Interviewer: How does a nanobody grip a surface made largely of strands, where charged side chains lie among hydrophobic ones and exposed backbone? The target is a head-tail adaptor protein.

Target sequence: MNPALFRHRVIFQEYDPEAKNENGFPLPEDERYKNFHSSRAMIKTLNDKGSAYAFYEAATTHAKNTNSFVFRYSKLIHDKWISGKKLRIIFKGRKLEVLSVINDNEANKTLTIVGREII

Starting nanobody: QVQLQESGGGLVQAGGSLRLSCTTSGFLSRNAVISWFRQAPGEEREFVGAIIGGSGSTDYADSVKGRFTISRDNAKNTFYLQMNSLKTEDTAVYYCAKQKGDYSGDSPEYYDYWGQGTQVTVSS

Here is the predicted structure of the unmutated complex.
Amino acid sequence: MNPALFRHRVIFQEYDPEAKNENGFPLPEDERYKNFHSSRAMIKTLNDKGSAYAFYEAATTHAKNTNSFVFRYSKLIHDKWISGKKLRIIFKGRKLEVLSVINDNEANKTLTIVGREII
Amino acid sequence: QVQLQESGGGLVQAGGSLRLSCTTSGFLSRNAVISWFRQAPGEEREFVGAIIGGSGSTDYADSVKGRFTISRDNAKNTFYLQMNSLKTEDTAVYYCAKQKGDYSGDSPEYYDYWGQGTQVTVSS
């Protein structure tokens, strides 16, 4: 895989339902996300027919607001997803709720992540 | 709402080391991303590296990877840039900057608060 294709910095966030401000009051829902990782992504377009059916269940309800990202495999990201954590991606001022994390071919080489933009 | 101040710049021989400091005051979110940029004369500001608030993970430009290390000391409200194996092409004004909330990227446009900079000069 060509390393130059992984050029877009993305910040990963994890929802913390117990997040509080310095005075001990709960934070607003949108502010309860904590950064846990940053990685570089390759962005897939929906006109890639080979990947369209792989995202069918996640993408068909919200196709207009979804993006597909490919990352080098990260045990940290994968473990958080498997454990049921609510994840969010920050990309160029956009917030995307993570809808799926797929370990491509179960090979531990790349993760394909589908995100839906939160407006 | 946050103020950033760099220090520790100076003149150093090629192959040498230097540590820069970025002292913060005012409010800084636990999720804040602090990055170092540099600017040589006649050049645009170039991303050097970042430290991600919350996780403490770091990322670096390819030109400095393996030679520069970013760290933080929460007790002193200070971020550090440790520069080793310095080269003459590392000569620049170094800035620390805070990333805009809910942005991600290496471009200066994603950063809303900047220090005034500290000059690093690497002589041959």

Designer: It has to fit the shape and compensate polar groups for the water they lose. All structures and binding outcomes here are computed predictions, not assay measurements. Numbering is sequential along each chain, not by an antibody scheme, and every change is in the binder.

Interviewer: If p.Arg30Ser in CDR1, with p.Ser104Tyr and p.Tyr110Phe in CDR3, were the only differences from the start, would binding stay the same?

Designer: No, it is predicted to increase. Binder Ser104 hydrogen-bonds to the backbone of target Arg9 and touches Ile11 and Ile90. Tyr104 instead lies along target Arg9, Val10 and Ile11 and bonds backbone to backbone with Lys92. Phe110 keeps the contact with target Lys92, and Ser30 gives up only glancing contacts. The ring at 104 plausibly helps by covering the strand, though no change is isolated. This variant becomes the current lead.

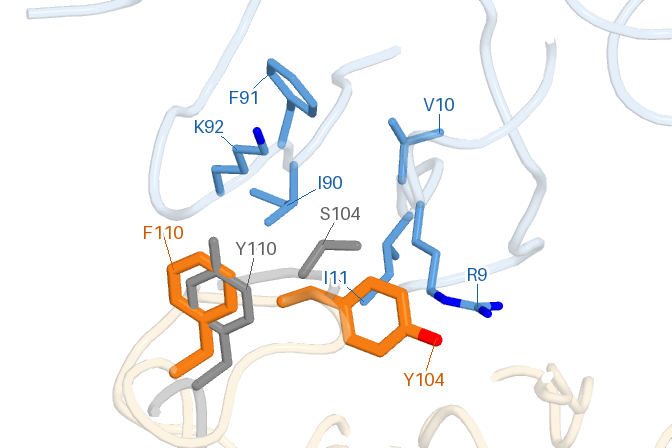
Changes p.Ser104Tyr and p.Tyr110Phe near target Arg9, Val10, Ile11 and Lys92, with old side chains gray, new ones orange and target residues blue. In every panel, a dashed line is a polar contact in that particular model; only those that persist from model to model count as bonds in the text.

Interviewer: True or false: adding p.Gly53Ala in CDR2, with p.Pro108Gly and p.Phe110Asp in CDR3, favors binding.

Designer: False; predicted binding is far worse, with no reliable placement on the target. Aspartate removes the ring resting on target Lys92. Binder Pro108 has no stable contact, but glycine may loosen its loop. The current lead stands.

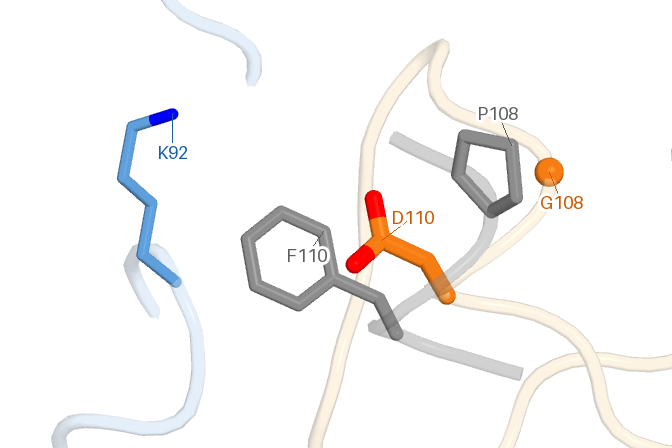
Changes p.Phe110Asp and p.Pro108Gly, with target Lys92.

Interviewer: Does p.Gly53Ala with p.Phe110Tyr push affinity up or down?

Designer: Up, in the prediction. Position 53 loses its backbone hydrogen bond to target Asn35, while neighboring binder Ile52 gains target Phe36 and His37 and leaves Ser38. The restored Tyr110 still rests on target Lys92. Alanine may steady CDR2, but either change could be responsible. Both are carried into the current lead.

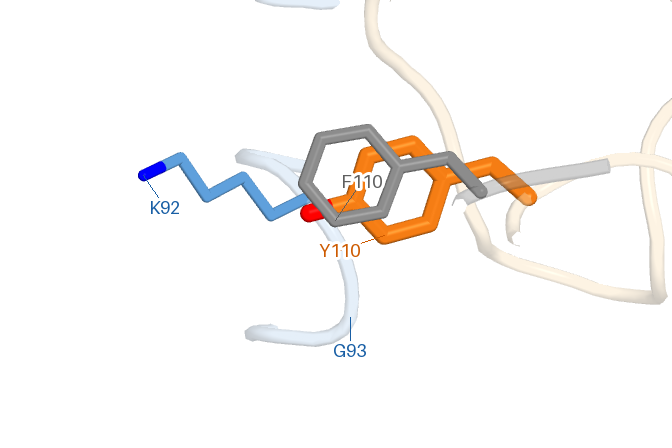
Change p.Phe110Tyr beside target Lys92 and Gly93.

Interviewer: Would binding be unchanged with p.Ala32Ser in CDR1 and p.Gln99Glu in CDR3?

Designer: No, it is expected to decrease. Binder Gln99 only grazes target Asn35, and neither new residue holds a contact. Binder Asp102 loses its salt bridge to target Arg88, suggesting an indirect effect on CDR3. Neither change is kept.

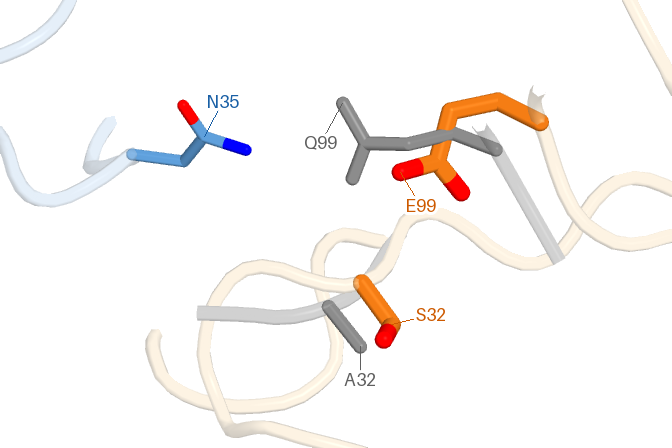
Changes p.Gln99Glu and p.Ala32Ser, with target Asn35.

Interviewer: True or false: p.Ala32Ser and p.Gln99Glu improve on the current lead when joined by p.Tyr111Val in CDR3.

Designer: False; modelled binding is weaker. Positions 32 and 111 make no lasting contact before or after. Glu99 now pairs with target Arg9, and binder Asp59 with target Arg40, but binder Ser57 and Thr58 lose hydrogen bonds to target Ser38. The added salt bridges apparently do not make up for what is disturbed.

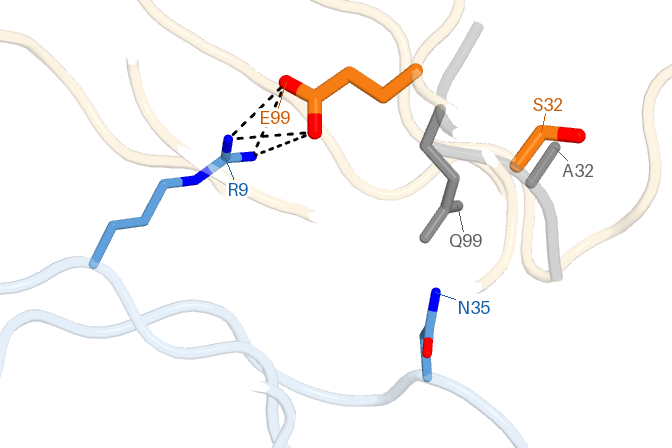
Changes p.Gln99Glu and p.Ala32Ser, with target Arg9 and Asn35.

Interviewer: Which way do p.Ser57His in CDR2 and p.Tyr110Trp in CDR3 move affinity?

Designer: Down, as computed. His57 keeps serine's hydrogen bonds to target Ser38, and Trp110 still meets target Lys92. However, binder Ser55, Thr58 and Asp102 lose hydrogen bonds to target Phe36, Ser38 and Gln13, respectively. The larger side chains may nudge the loops out of position.

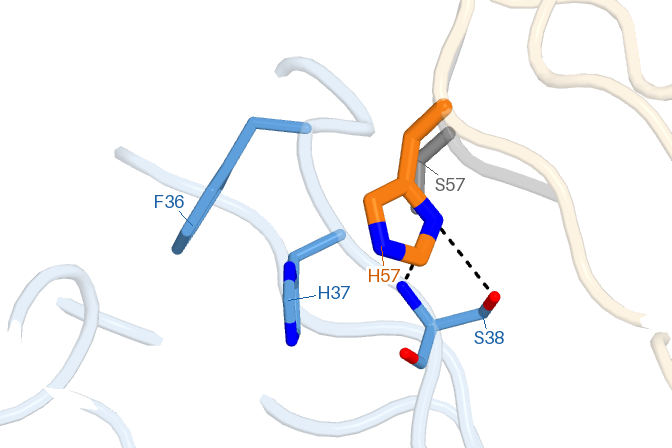
Change p.Ser57His beside target Phe36, His37 and Ser38.

Interviewer: With p.Thr58Tyr in CDR2, plus p.Asp102Asn and p.Tyr104Trp in CDR3, would binding hold steady?

Designer: No, it is predicted to fall sharply, and no dependable complex emerges. Neutral asparagine cannot replace the salt bridges from binder Asp102 to target Arg88 and Lys95. Tryptophan may also fit poorly along target Arg9 to Ile11, and tyrosine may disturb the backbone bond from position 58 to target Ser38.

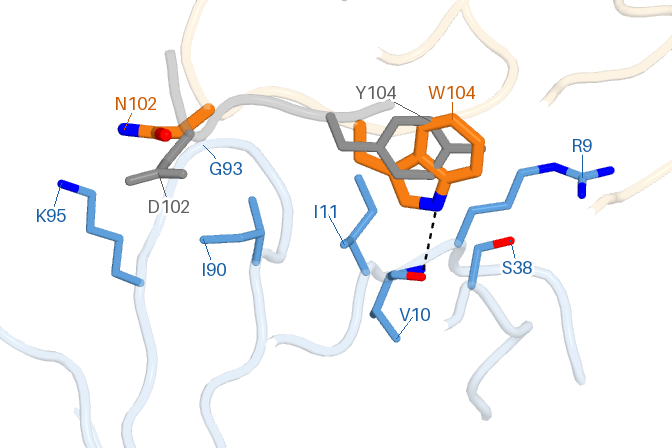
Changes p.Tyr104Trp and p.Asp102Asn, with target Arg9, Val10, Ile11, Ile90 and Lys95.

Interviewer: True or false: p.Ile52Thr and p.Asp59Asn, both in CDR2, favor binding.

Designer: False; the prediction is much worse and leaves the binding arrangement uncertain. In the current lead, Ile52 covers target Asn35, Phe36 and His37, while Asp59 forms a salt bridge with target Arg9. Threonine offers less hydrophobic surface and asparagine no charge, so either could matter.

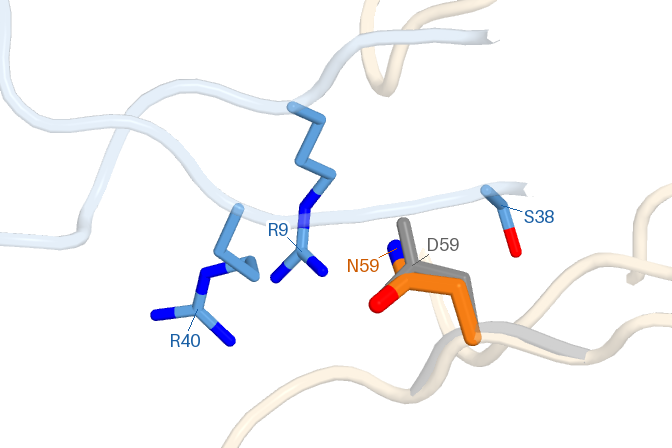
Change p.Asp59Asn, overlaid on the earlier design's pose, with target Arg9, Ser38 and Arg40.

Interviewer: What is your view of p.Phe27Asp and p.Val33Trp in CDR1 with p.Asp102Met: affinity up or down?

Designer: Far down, by prediction, with no convincing fit. Binder Val33 touches target Ile11, where tryptophan may be too bulky. Methionine removes the charge facing target Arg88 and Lys95, and any relief of repulsion from target Asp30 does not rescue the variant. Binder Phe27 has no regular target contact to lose.

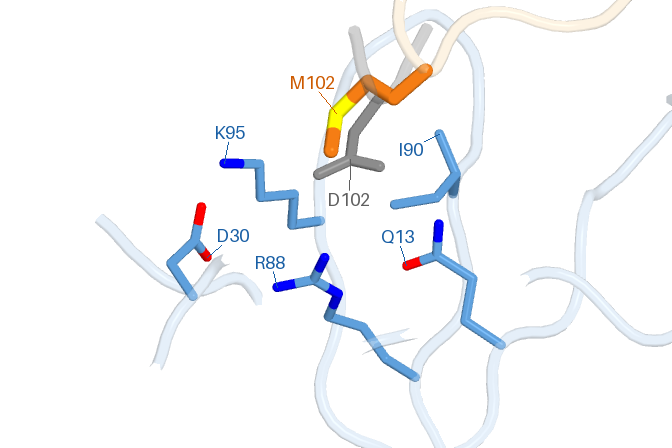
Change p.Asp102Met among target Gln13, Asp30, Arg88, Ile90 and Lys95.

Interviewer: If only p.Val33Ile, p.Thr58Ala and p.Tyr111Val differed from the current lead, would binding be the same?

Designer: No, computed binding decreases. Ile33 preserves the contact with target Ile11, and position 111 still has no stable partner. Ala58 merely brushes target Ser38, where threonine makes a backbone hydrogen bond, so the side chain may help position that backbone. Binder Asp102 also loses its links to target Gln13 and Arg88.

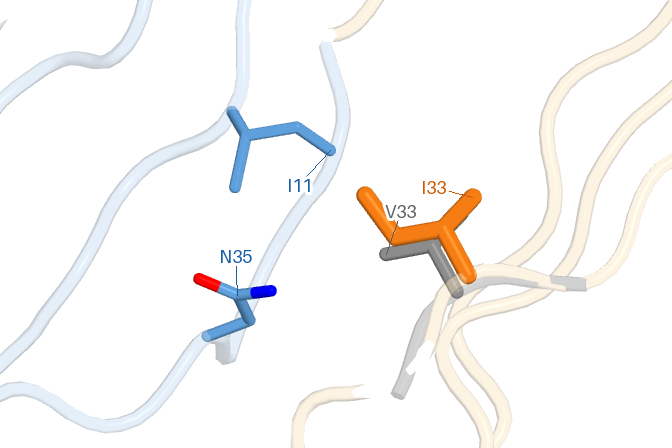
Change p.Val33Ile near target Ile11 and Asn35.

Interviewer: True or false: p.Ser55Gln and p.Ser57Arg in CDR2 strengthen binding.

Designer: False; it is predicted to be far weaker, and the binder cannot be placed with confidence. The serines hydrogen-bond to the target backbone at Phe36 and Ser38. Short side chains suit that close approach, whereas longer ones may push the surfaces apart.

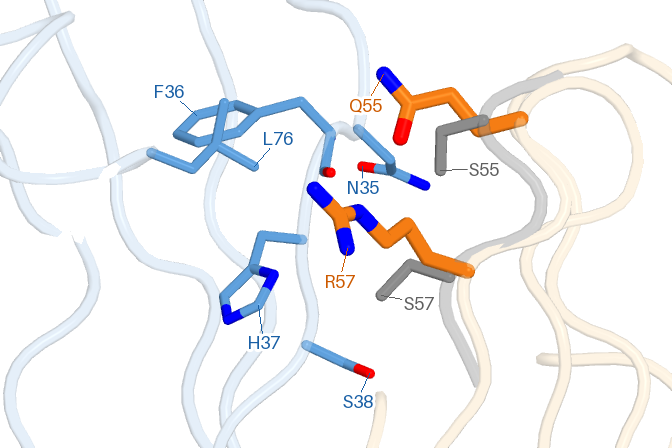
Changes p.Ser57Arg and p.Ser55Gln along target Asn35, Phe36, His37 and Ser38.

Interviewer: Do p.Phe27Tyr, p.Asp59Thr and, in CDR3, p.Asp106Asn raise affinity or lower it?

Designer: They lower predicted affinity greatly, leaving no trustworthy arrangement. Binder Asp59 and Asp106 both form salt bridges with target Arg9, and both become neutral. That seems a likelier cause than an added hydroxyl at position 27.

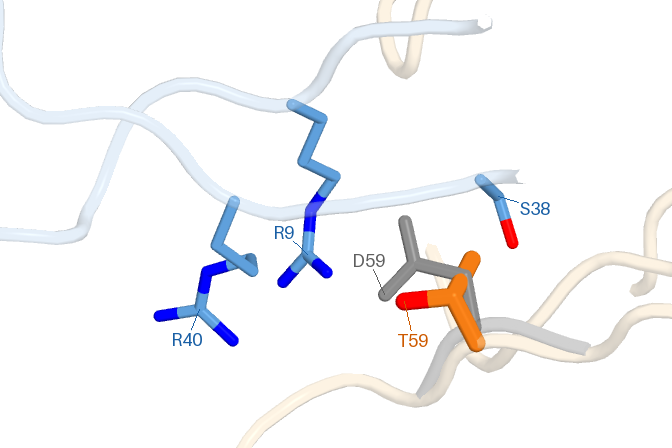
Change p.Asp59Thr, overlaid on the earlier design's pose, with target Arg9, Ser38 and Arg40.

Interviewer: Would p.Phe27Lys, p.Ile52Tyr and p.Tyr104Trp leave binding as it is?

Designer: No, a large drop is expected, and the complex is unresolved. Binder Ile52 and Tyr104 already lie against target strands, at Asn35 to His37 and Arg9 to Ile11, so bigger side chains may crowd them. Lysine at 27 could separately unsettle CDR1.

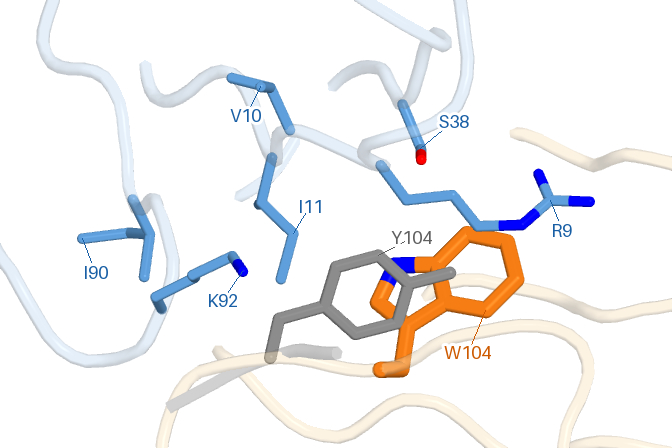
Change p.Tyr104Trp with target Arg9, Val10, Ile11, Ile90 and Lys92.

Interviewer: True or false: p.Ser55Leu and p.Ser57Thr, with p.Tyr103Arg in CDR3, favor binding.

Designer: False; modelled binding is much poorer, with no clear docking position. Leucine lacks the hydroxyl that bonds to target Phe36, and threonine adds a methyl near target His37 and Ser38. Arginine replaces a ring resting on target Gly93 and may be repelled by nearby target lysines.

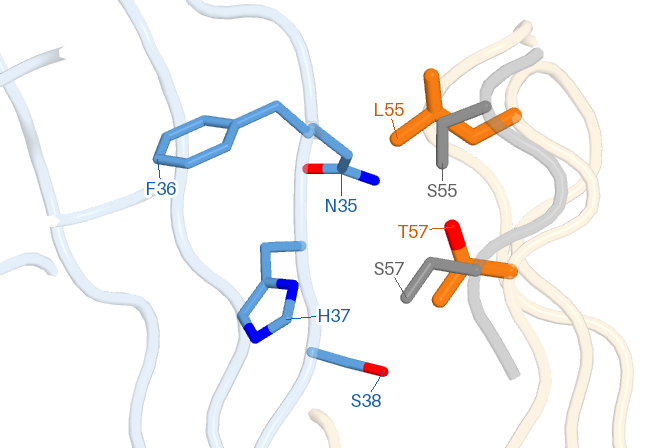
Changes p.Ser55Leu and p.Ser57Thr along target Asn35, Phe36, His37 and Ser38.

Interviewer: In which direction do p.Ile52Asn and p.Asp59Thr take affinity?

Designer: Steeply down in the prediction, without a credible bound structure. Again a polar residue replaces the isoleucine against target Asn35 to His37, and the charge at 59 facing target Arg9 disappears. Their separate costs remain unknown.

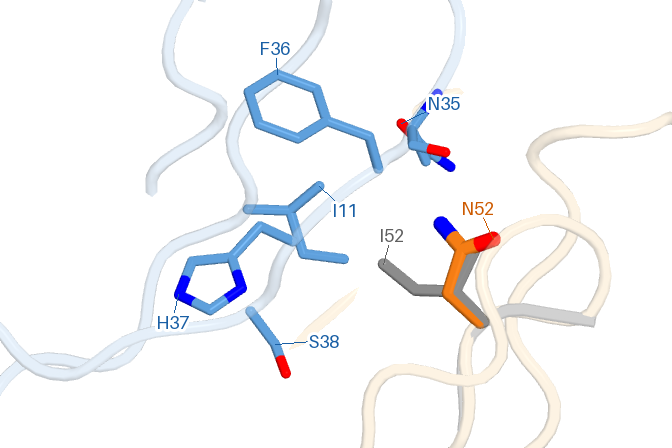
Change p.Ile52Asn, overlaid on the earlier design's pose, with target Ile11, Asn35, Phe36 and His37.

Interviewer: Which variant ranks highest overall?

Designer: The one carrying p.Arg30Ser, p.Gly53Ala and p.Ser104Tyr, with tyrosine back at 110. Its predicted binding is far better than the start's, and its modelled interface is moderately confident.

Final sequence: QVQLQESGGGLVQAGGSLRLSCTTSGFLSSNAVISWFRQAPGEEREFVGAIIAGSGSTDYADSVKGRFTISRDNAKNTFYLQMNSLKTEDTAVYYCAKQKGDYYGDSPEYYDYWGQGTQVTVSS

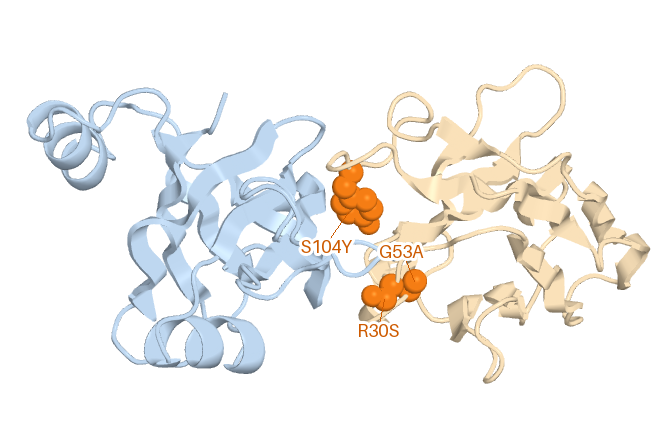
The whole final complex, with the target pale blue, the binder pale orange and side chains that differ from the start as orange spheres.

Interviewer: What does this target want from a binder?

Designer: The predictions favor acidic side chains facing its basic ones: binder Asp59 and Asp106 at target Arg9, framework Asp62 at target Arg40, and Asp102 at target Arg88 and Lys95. For packing, they favor binder Tyr104 along target Arg9 to Ile11, hydrophobic Ile52 over target Asn35 to His37, and a tyrosine or phenylalanine ring at 110 against target Lys92. Small polar residues, binder Asn31, Ser55 and Ser57, bond to the target's exposed backbone.

Because the changes come in groups, each single-position preference is an inference. Taken together, the predictions argue against neutralizing the aspartates at 59, 102 and 106, enlarging those serines, making position 52 polar or bulky, or putting tryptophan at 33, 104 or 110.